Designing a nanobody against an Aerococcus enoyl-CoA hydratase, two substitutions at a time

The target is an enoyl-CoA hydratase from Aerococcus, possibly a single domain of it. Enzymes of this family add water across the double bond of enoyl-CoA molecules, a classic step in fatty acid metabolism.

Target sequence: MEEKQNQKRRFQVGDTFSTTESFRERDIMLYMGVTDDHNPLYLPGREGAQIPPIALIGAVTRTVSGQFPGPNSDLVELNFTINNPIYHHVTLTFHFEILRVDELKGYLTIHVITNNETTGEKNVMDAMITVLPQYMDH

The binder is a nanobody, a single antibody domain that contacts its target mainly through three loops, CDR1, CDR2 and CDR3. Residues in both chains are numbered sequentially from the first one shown, not by an antibody scheme.

Starting design: QVQLQESGGGLVQAGGSLRLSCAASAALSEFVHMGWYRQAPGKERAAAAAAFGNGRTFAADSVKGRFTISRDNAKNTVYLQMNSLKPEDTAVYYCAARSLSDPLKTYWGQGTQVTVSS

Backbone model:
């Protein structure tokens, strides 16, 4: 029973969460099929094939929905910048940091940076997101 | 290690202005963001404003429209322009910079007192 109000989890400015992802080629192909985005830059098997941006966004939104802040979180705003090409067959770490908690309405502002663990490149993707976690709806 | 040196705090009347400065011993490109946190007596430390390398800025709702953060990359310095100050802005203001190369590491300044009198 996960219906407790105001008692679930409280977030503070400075709280962090990190997750590590690798994208399998079948998942990339599913993305391309669902979105009908057949940009040749994304084709698995090509030298220099890039991960589609929506897959990177999907990793962020999945983390919001599942872990940080977690289930029933409303994603209100996303602003993404991809600073470097991100190729297939890499491991990425997404670092989340809470920058703001709206104590009246409960909105969180979360900054995300993404590091490419395989290449050593830092901040290959940068995002600012606004989220309303379930426990602060009331 | 990176050192942050703050300046510009002090006593000011309500409605007045102050400008805080924070000079880093390293290039600002080495940080995810750099900005100010503040802590009033009896309260938890809270982010006031931050500047990011990509040009984004952040300001807490309580200071939006009154505080403006800016960067001078050539001087490795960020500035916080604080206008229309209120007694509620009274706090110790800490400069903080979050490392890009180690995103779990934050460098802190020594803090500067800002006191806003009625």
């Amino acid at each position: 029973m996960e219906e407790k109000q105001n008692q679930k989890r409280r977030f503070q400015v400075g709280d962090t969460f990190s997750t590590t992802e690798s994208f399998r080629e079948r998942d990339i192909m599913l993305y391309m099929g669902v979105t009908d985005d057949h940009n040749p830059l994304y084709l698995p098997g090509r030298e220099g094939a890039q991960i589609p941006p929506i897959a990177l966004i999907g990793a962020v939104t999945r983390t919001v929905s599942g872990q940080f802040p977690g289930p029933n979180s409303d994603l209100v705003e996303l602003n993404f910048t991809i600073n470097n090409p991100i190729y297939h067959h890499v491991t990425l770490t997404f670092h989340f940091e809470i920058l703001r908690v709206d104590e009246l309405k409960g909105y969180l502002t979360i900054h995300v940076i993404t590091n490419n663990e395989t290449t050593g490149e830092k901040n290959v993707m940068d995002a600012m997101i606004t989220v309303l976690p379930q426990y602060m709806d009331h | 290690q990176v050192q942050l040196q703050e300046s510009g705090g002090g006593l000011v009347q309500a409605g007045g202005s102050l400008r805080l400065s924070c000079a880093a011993s390293a290039a600002l490109s080495e940080f995810v963001h750099m900005g100010w946190y503040r802590q009033a007596p009896g309260k938890e430390r809270a982010a006031a404003a931050a500047a990011f390398g990509n040009g984004r800025t952040f300001a807490a709702d309580s200071v939006k429209g009154r505080f403006t953060i800016s960067r001078d990359n050539a001087k490795n310095t960020v500035y916080l322009q604080m206008n229309s100050l209120k007694p509620e802005d009274t706090a110790v203001y800490y400069c903080a910079a979050r490392s890009l190369s180690d995103p779990l590491k934050t460098y802190w300044g020594q803090g500067t007192q800002v006191t806003v009198s009625s």

In its modelled pose, the starting nanobody lies across several strands of the target. From CDR1, Val32 packs against the target's Ile113 and His33 hydrogen-bonds to its Glu97. From CDR2, Phe52 rests on the target's His111 and Met128, Arg56 pairs with its Asp126, and Phe58 covers its Leu99 and Arg100. From CDR3, Arg98 forms a second link to Glu97, Leu100 lies against Lys122, and Pro103 touches His95 and Ile113. Just outside the loops, the binder's Asp61 pairs with the target's Arg100.

Structures and outcomes alike are computed from models of the interface; no experiment has tested them. Each step makes two substitutions in the baseline, meaning the best design so far, and the pair replaces the baseline only if it is predicted to bind better. An outcome therefore belongs to the pair, not to either half.

Does binding survive F58S and S101Y intact?

Result: No, it is predicted to weaken, so the baseline stays as it is. Phe58, in CDR2, packs on the target's Leu99 and Arg100, while Ser101, in CDR3, has no lasting contact to lose. The new pair has no reliable modelled pose, so its contacts can't be read. One likely factor is that serine is too small and polar to replace the greasy surface of Phe58.

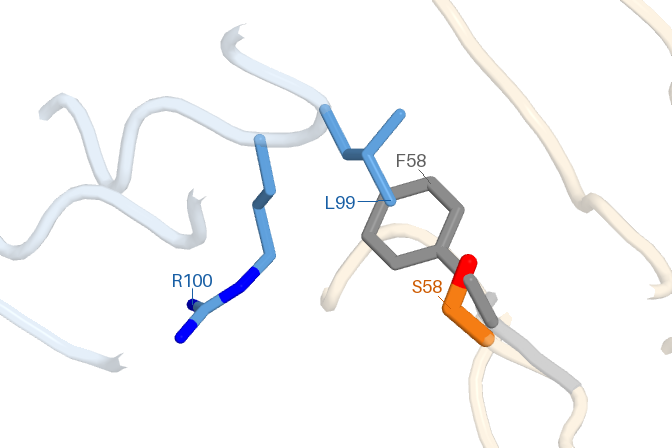
F58S laid onto the earlier design's pose, near the target's Leu99 and Arg100, with the old side chain in gray, the new one in orange and the target's residues in blue. Throughout, dashed lines are the polar contacts of just the one model drawn; a bond that most other predictions lack is treated as absent in the text.

Could R56G and F58W boost the binder's affinity for the target?

Result: No, they likely reduce it, and the baseline is kept. Both residues sit in CDR2. Arg56 makes a salt bridge with the target's Asp126, hydrogen-bonds to Asn79 and Thr81, and packs on Met128. Glycine has no side chain to do any of this, which probably hurts. Trp58 remains aromatic, but without a dependable pose its own effect is unknown.

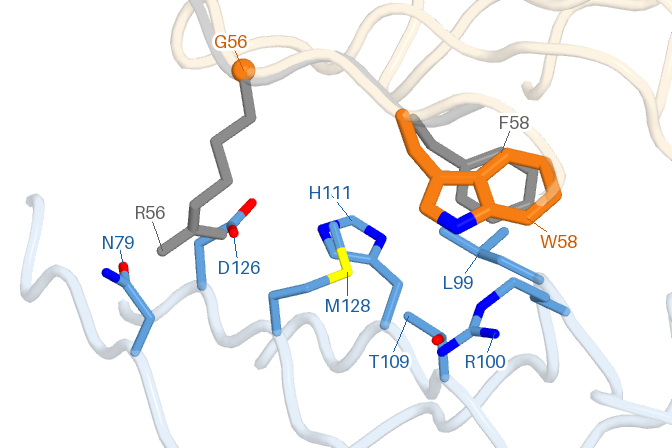
R56G and F58W laid onto the earlier design's pose, with target residues including Thr81's neighbor Asn79, Arg100, Asp126 and Met128.

Kindly let me know what you would expect H33R and R98K to do to the strength of binding, if anything.

Result: Probably strengthen it, and by a wide margin, so both substitutions enter the baseline. His33, in CDR1, had only a hydrogen bond to the target's Glu97. Arg33 makes a salt bridge with Glu97, hydrogen-bonds to His111 and packs on Leu99 and His111. In CDR3, Lys98 keeps the salt bridge that Arg98 had with Glu97. Elsewhere, the binder's Ala47 gains a backbone-to-backbone hydrogen bond with Leu99. The likely reason is charge: the acidic Glu97 now faces two basic side chains.

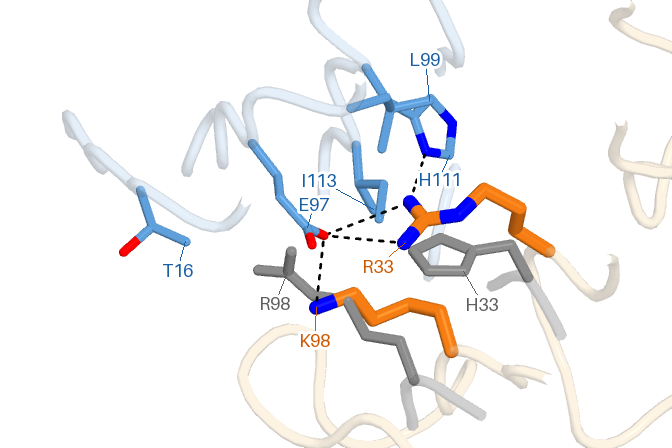
H33R and R98K, with the target's Glu97, Leu99, His111 and Ile113 among the residues drawn.

Suppose R33V and F52W were introduced into the binder. What would happen to its binding?

Result: It would probably weaken severely, so the baseline keeps Arg33 and Phe52. Arg33 holds Glu97 and His111, and Phe52, in CDR2, packs on the target's His111 and Met128. The model offers no trustworthy view of the replacements. Valine is uncharged and can't form a salt bridge with Glu97, a plausible part of the loss. What Trp52 contributes can't be separated from that.

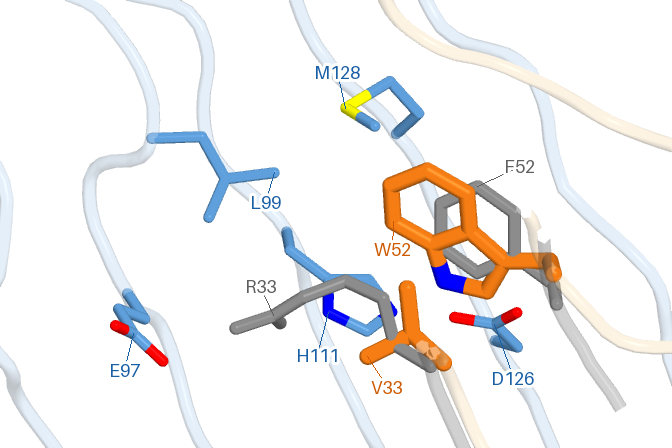
F52W and R33V, with the target's Glu97, Leu99, His111, Asp126 and Met128.

Does binding survive R56S and F58L intact?

Result: No, it is predicted to weaken greatly, and the baseline is unchanged. Arg56 pairs with the target's Asp126, whereas Ser56 reaches nothing steadily. Phe58 now packs on Arg100, Thr109 and Met128, but Leu58 only grazes Leu99 and Thr109. The contacts between the binder's Ala47 and Leu99 also disappear, although Phe52 picks up some packing there. The smaller side chains probably leave too much of this surface uncovered.

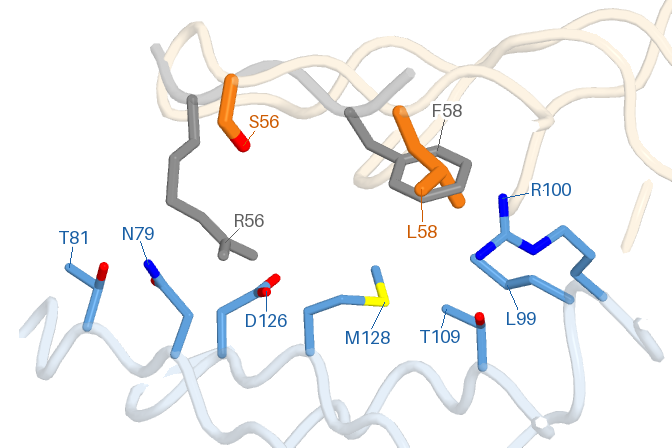
R56S and F58L, with the target's Thr81, Arg100, Thr109, Asp126 and Met128 among the residues drawn.

Could L100T and P103H boost the binder's affinity for the target?

Result: No, they likely reduce it by a large amount, and neither is adopted. Both positions are in CDR3, where Leu100 packs on the target's Lys122 and Pro103 on His95. The altered loop can't be placed with confidence, so the contacts don't settle the cause. Threonine is shorter and more polar than leucine, which may weaken the packing on Lys122.

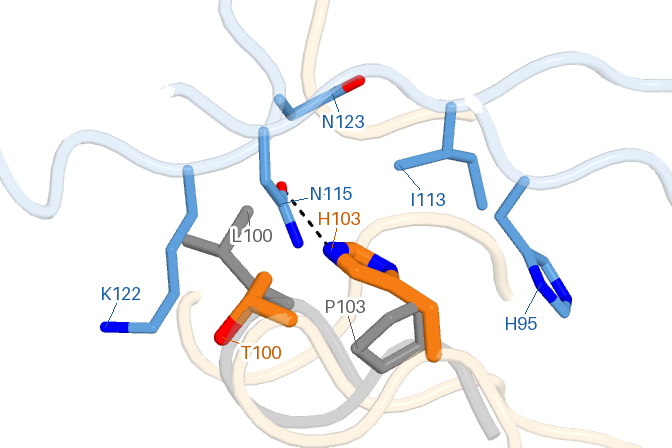
L100T and P103H, with the target's His95, Ile113, Asn115, Lys122 and Asn123.

Kindly let me know what you would expect F52L and N54D to do to the strength of binding, if anything.

Result: Probably weaken it, and heavily, so the baseline stands. Both lie in CDR2. Phe52 packs on the target's His111 and Met128, while Leu52 keeps only Met128. Asn54 makes light contact with Thr81, Asn83 and Asp126; Asp54 puts a negative charge close to the negative Asp126. That repulsion is a likely contributor. Ala47 also loses its contacts with Leu99.

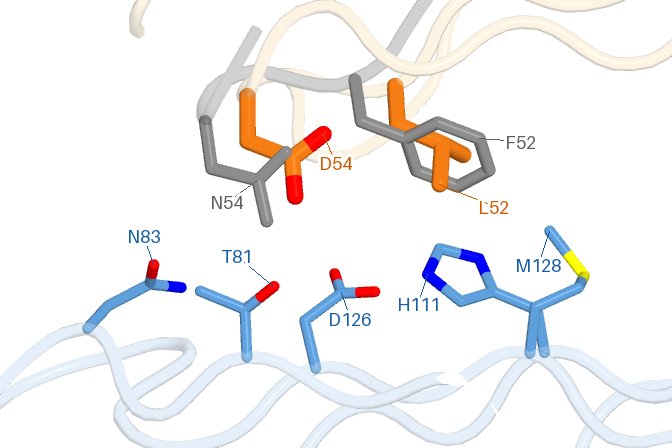
F52L and N54D, with the target's Thr81, Asn83, His111, Asp126 and Met128.

Suppose F52L and N54P were introduced into the binder. What would happen to its binding?

Result: It would probably weaken, again by a large amount, and the baseline holds. This time Leu52 still packs on both His111 and Met128, and Pro54 packs on the target's Asn83. The one listed loss is the backbone hydrogen bond between Ala47 and Leu99. These contacts look too similar to the old ones to explain so large a drop, though leucine does lack the aromatic ring of Phe52.

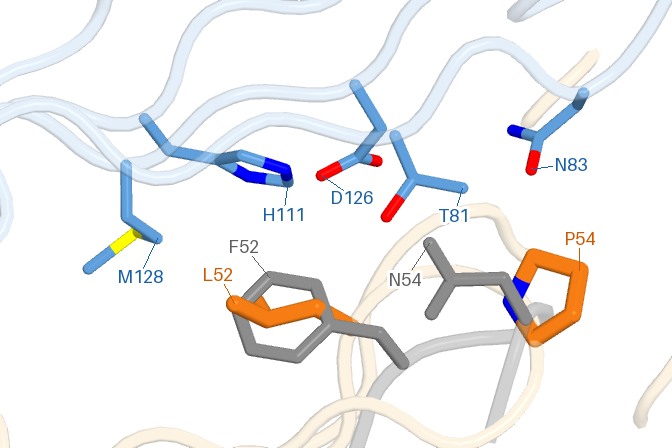
F52L and N54P, with the target's Thr81, Asn83, His111, Asp126 and Met128.

Does binding survive F52Y and L100K intact?

Result: No, a large loss is predicted, and both residues stay as they were. Phe52 sits on the target's His111 and Met128, and Leu100 on Lys122. No pose of the new pair is firm enough to interpret. At position 100, lysine would bring a positive charge towards the positive Lys122, a reasonable suspect. Tyr52 differs from phenylalanine only by a polar hydroxyl, and its share is unknown.

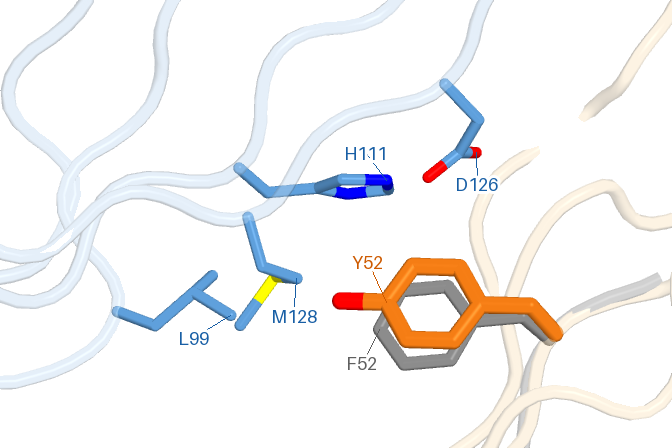
F52Y laid onto the earlier design's pose, with the target's Leu99, His111, Asp126 and Met128.

Could F58W and P103G boost the binder's affinity for the target?

Result: Yes, they likely boost it, and both join the baseline. Trp58 packs on the same target residues as Phe58 did: Arg100, Thr109 and Met128. Gly103 gives up the packing of Pro103 on His95, but the binder's Leu104 takes up contact there, and Asn54 gains a hydrogen bond to the target's Asn83. Tryptophan's larger aromatic surface may help, though the pair doesn't show which substitution matters more.

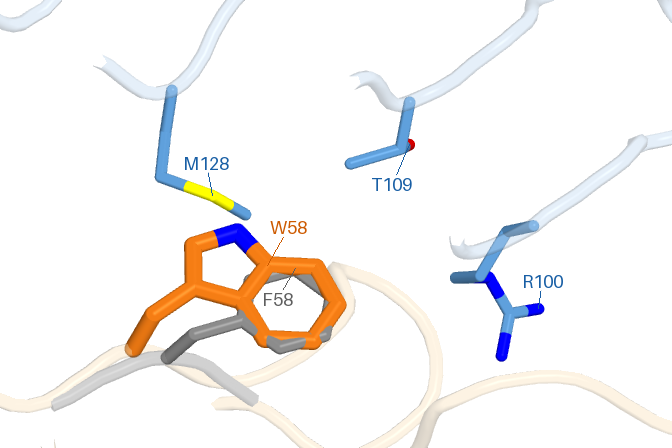
F58W, with the target's Arg100, Thr109 and Met128.

Kindly let me know what you would expect R33L and N54Y to do to the strength of binding, if anything.

Result: Probably weaken it a great deal, so the baseline retains Arg33 and Asn54. Leu33 still packs on the target's His111 but loses the salt bridge with Glu97, the packing on Leu99 and the hydrogen bond to His111. Tyr54 packs on Asn83 without the hydrogen bond that Asn54 makes. The likeliest reason is that leucine has no charge to offer Glu97.

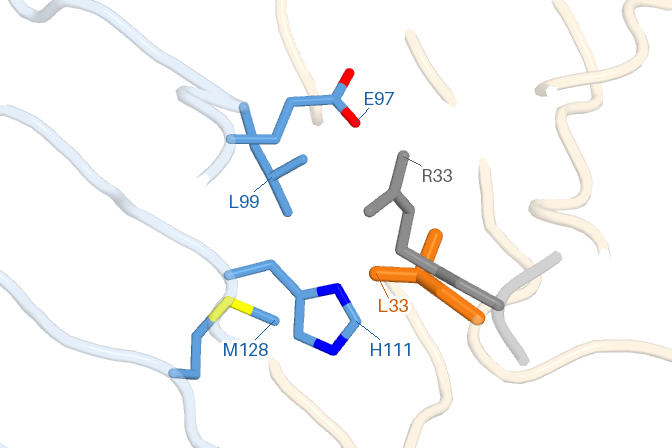
R33L, with the target's Glu97, Leu99, His111 and Met128.

Suppose G53R and R56N were introduced into the binder. What would happen to its binding?

Result: It would likely improve, and both substitutions are carried forward. Gly53, in CDR2, touches nothing steadily, and Arg53 makes only slight contact with the target's Asn123. By this stage Arg56 no longer holds Asp126 firmly and merely brushes Asn79, Thr81, Asp126 and Met128. Asn56 forms a hydrogen bond to Thr81 instead. That polar match may explain part of the gain, but Arg53 could matter too.

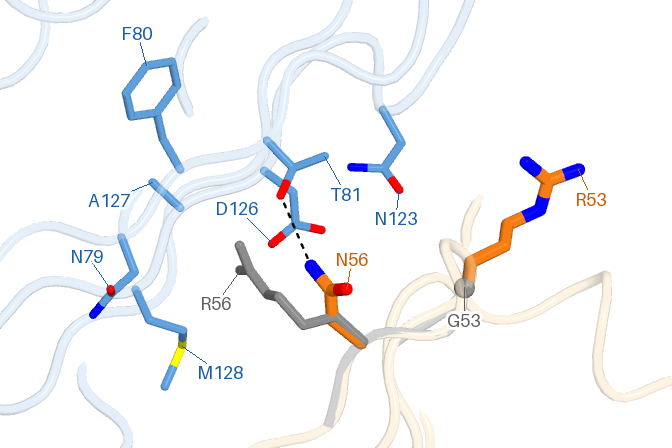
R56N and G53R, with the target's Thr81, Asn123, Asp126 and Met128 among the residues drawn.

Does binding survive N54D and L100S intact?

Result: No, it is predicted to weaken sharply, and the baseline remains. Asn54 hydrogen-bonds to and packs on the target's Asn83, and Leu100 packs on Lys122. The new arrangement isn't modelled with any certainty. Aspartate at 54 would again add a negative charge near Asp126, which may well be unfavorable, but the shorter, polar Ser100 could be equally to blame.

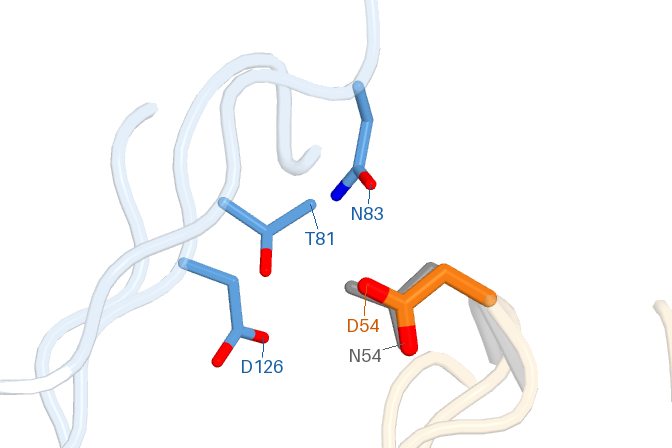
N54D, with the target's Thr81, Asn83 and Asp126.

Could S101E and L104G boost the binder's affinity for the target?

Result: No, binding likely stays about level, so the baseline isn't replaced. In CDR3, Ser101 only brushes the target's Lys122, and Glu101 has no lasting contact at all, despite its opposite charge. Leu104 packs on His95 and Ile113, and Gly104 gives that up. The contacts alone would suggest a loss, and they don't explain why none is predicted.

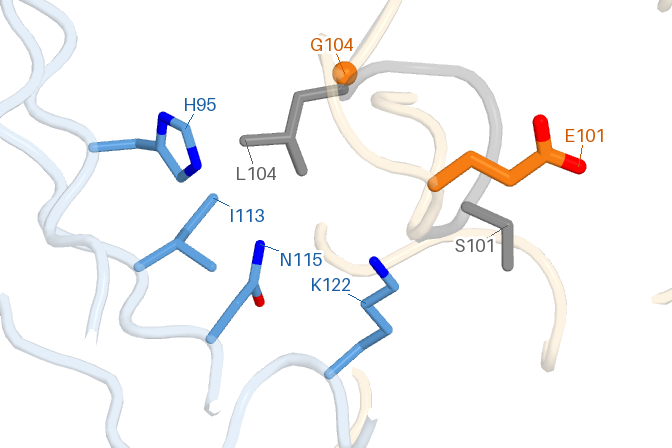
L104G and S101E, with the target's His95, Ile113, Asn115 and Lys122.

Kindly let me know what you would expect F52V and N54H to do to the strength of binding, if anything.

Result: Probably weaken it, once more by a large amount, and the baseline is untouched. Phe52 covers the target's His111 and Met128, while Asn54 holds Asn83. The replacements have no pose worth trusting. Valine is smaller than phenylalanine and has no ring, so it probably covers less of that surface; the effect of His54 remains unclear.

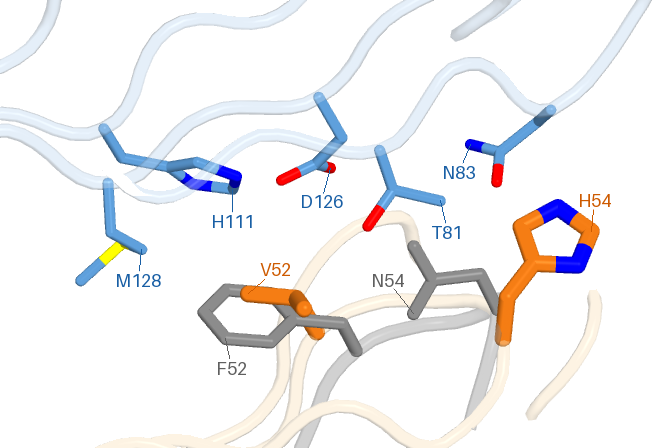
F52V and N54H, with the target's Thr81, Asn83, His111, Asp126 and Met128.

The best design overall is the baseline reached with G53R and R56N. It also carries H33R, R98K, F58W and P103G, and is predicted to bind far more strongly than the start.

Final design: QVQLQESGGGLVQAGGSLRLSCAASAALSEFVRMGWYRQAPGKERAAAAAAFRNGNTWAADSVKGRFTISRDNAKNTVYLQMNSLKPEDTAVYYCAAKSLSDGLKTYWGQGTQVTVSS

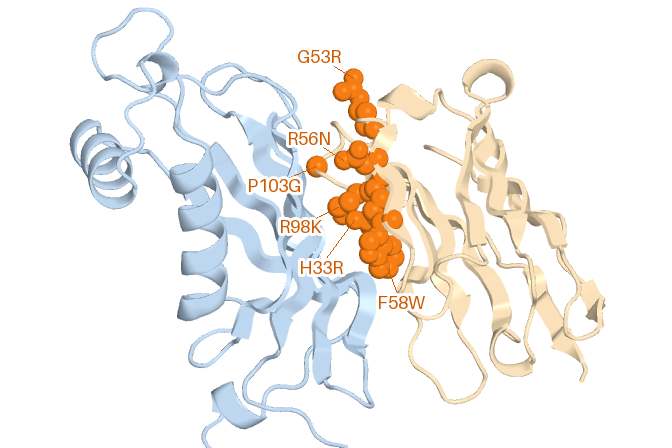
The whole final complex, with the target in pale blue, the binder in pale orange and the side chains that differ from the start as orange spheres.

So what does this target want from a binder? Above all, the predictions favor positive charge opposite its Glu97. Arg33 and Lys98 both supply it, and both attempts to put an uncharged side chain at 33 come with large predicted losses.

Beside them, position 52 favors phenylalanine against His111 and Met128. Tryptophan, tyrosine, leucine and valine all appear in much weaker designs, though always with a second substitution. Position 58 favors a broad aromatic residue over Arg100, Thr109 and Met128. Serine and leucine appear only in losing pairs, while tryptophan appears in one losing pair and one winning pair.

At 54, asparagine suits Asn83, and every replacement tried comes with a large loss. Aspartate is the clearest one to avoid, given the nearby Asp126. Position 56 accepts asparagine, which bonds to Thr81, but glycine and serine fall in weaker pairs. At 100, leucine against Lys122 is favored over threonine, serine and lysine, again with the partners' effects unresolved.

The rest of CDR3 looks more forgiving. Glycine is accepted at 103, and the joint change at 101 and 104 costs little or nothing. In short, the predictions favor basic residues facing Glu97, aromatic cover from 52 and 58, and neutral polar groups near Thr81 and Asn83. They advise against extra negative charge beside Asp126.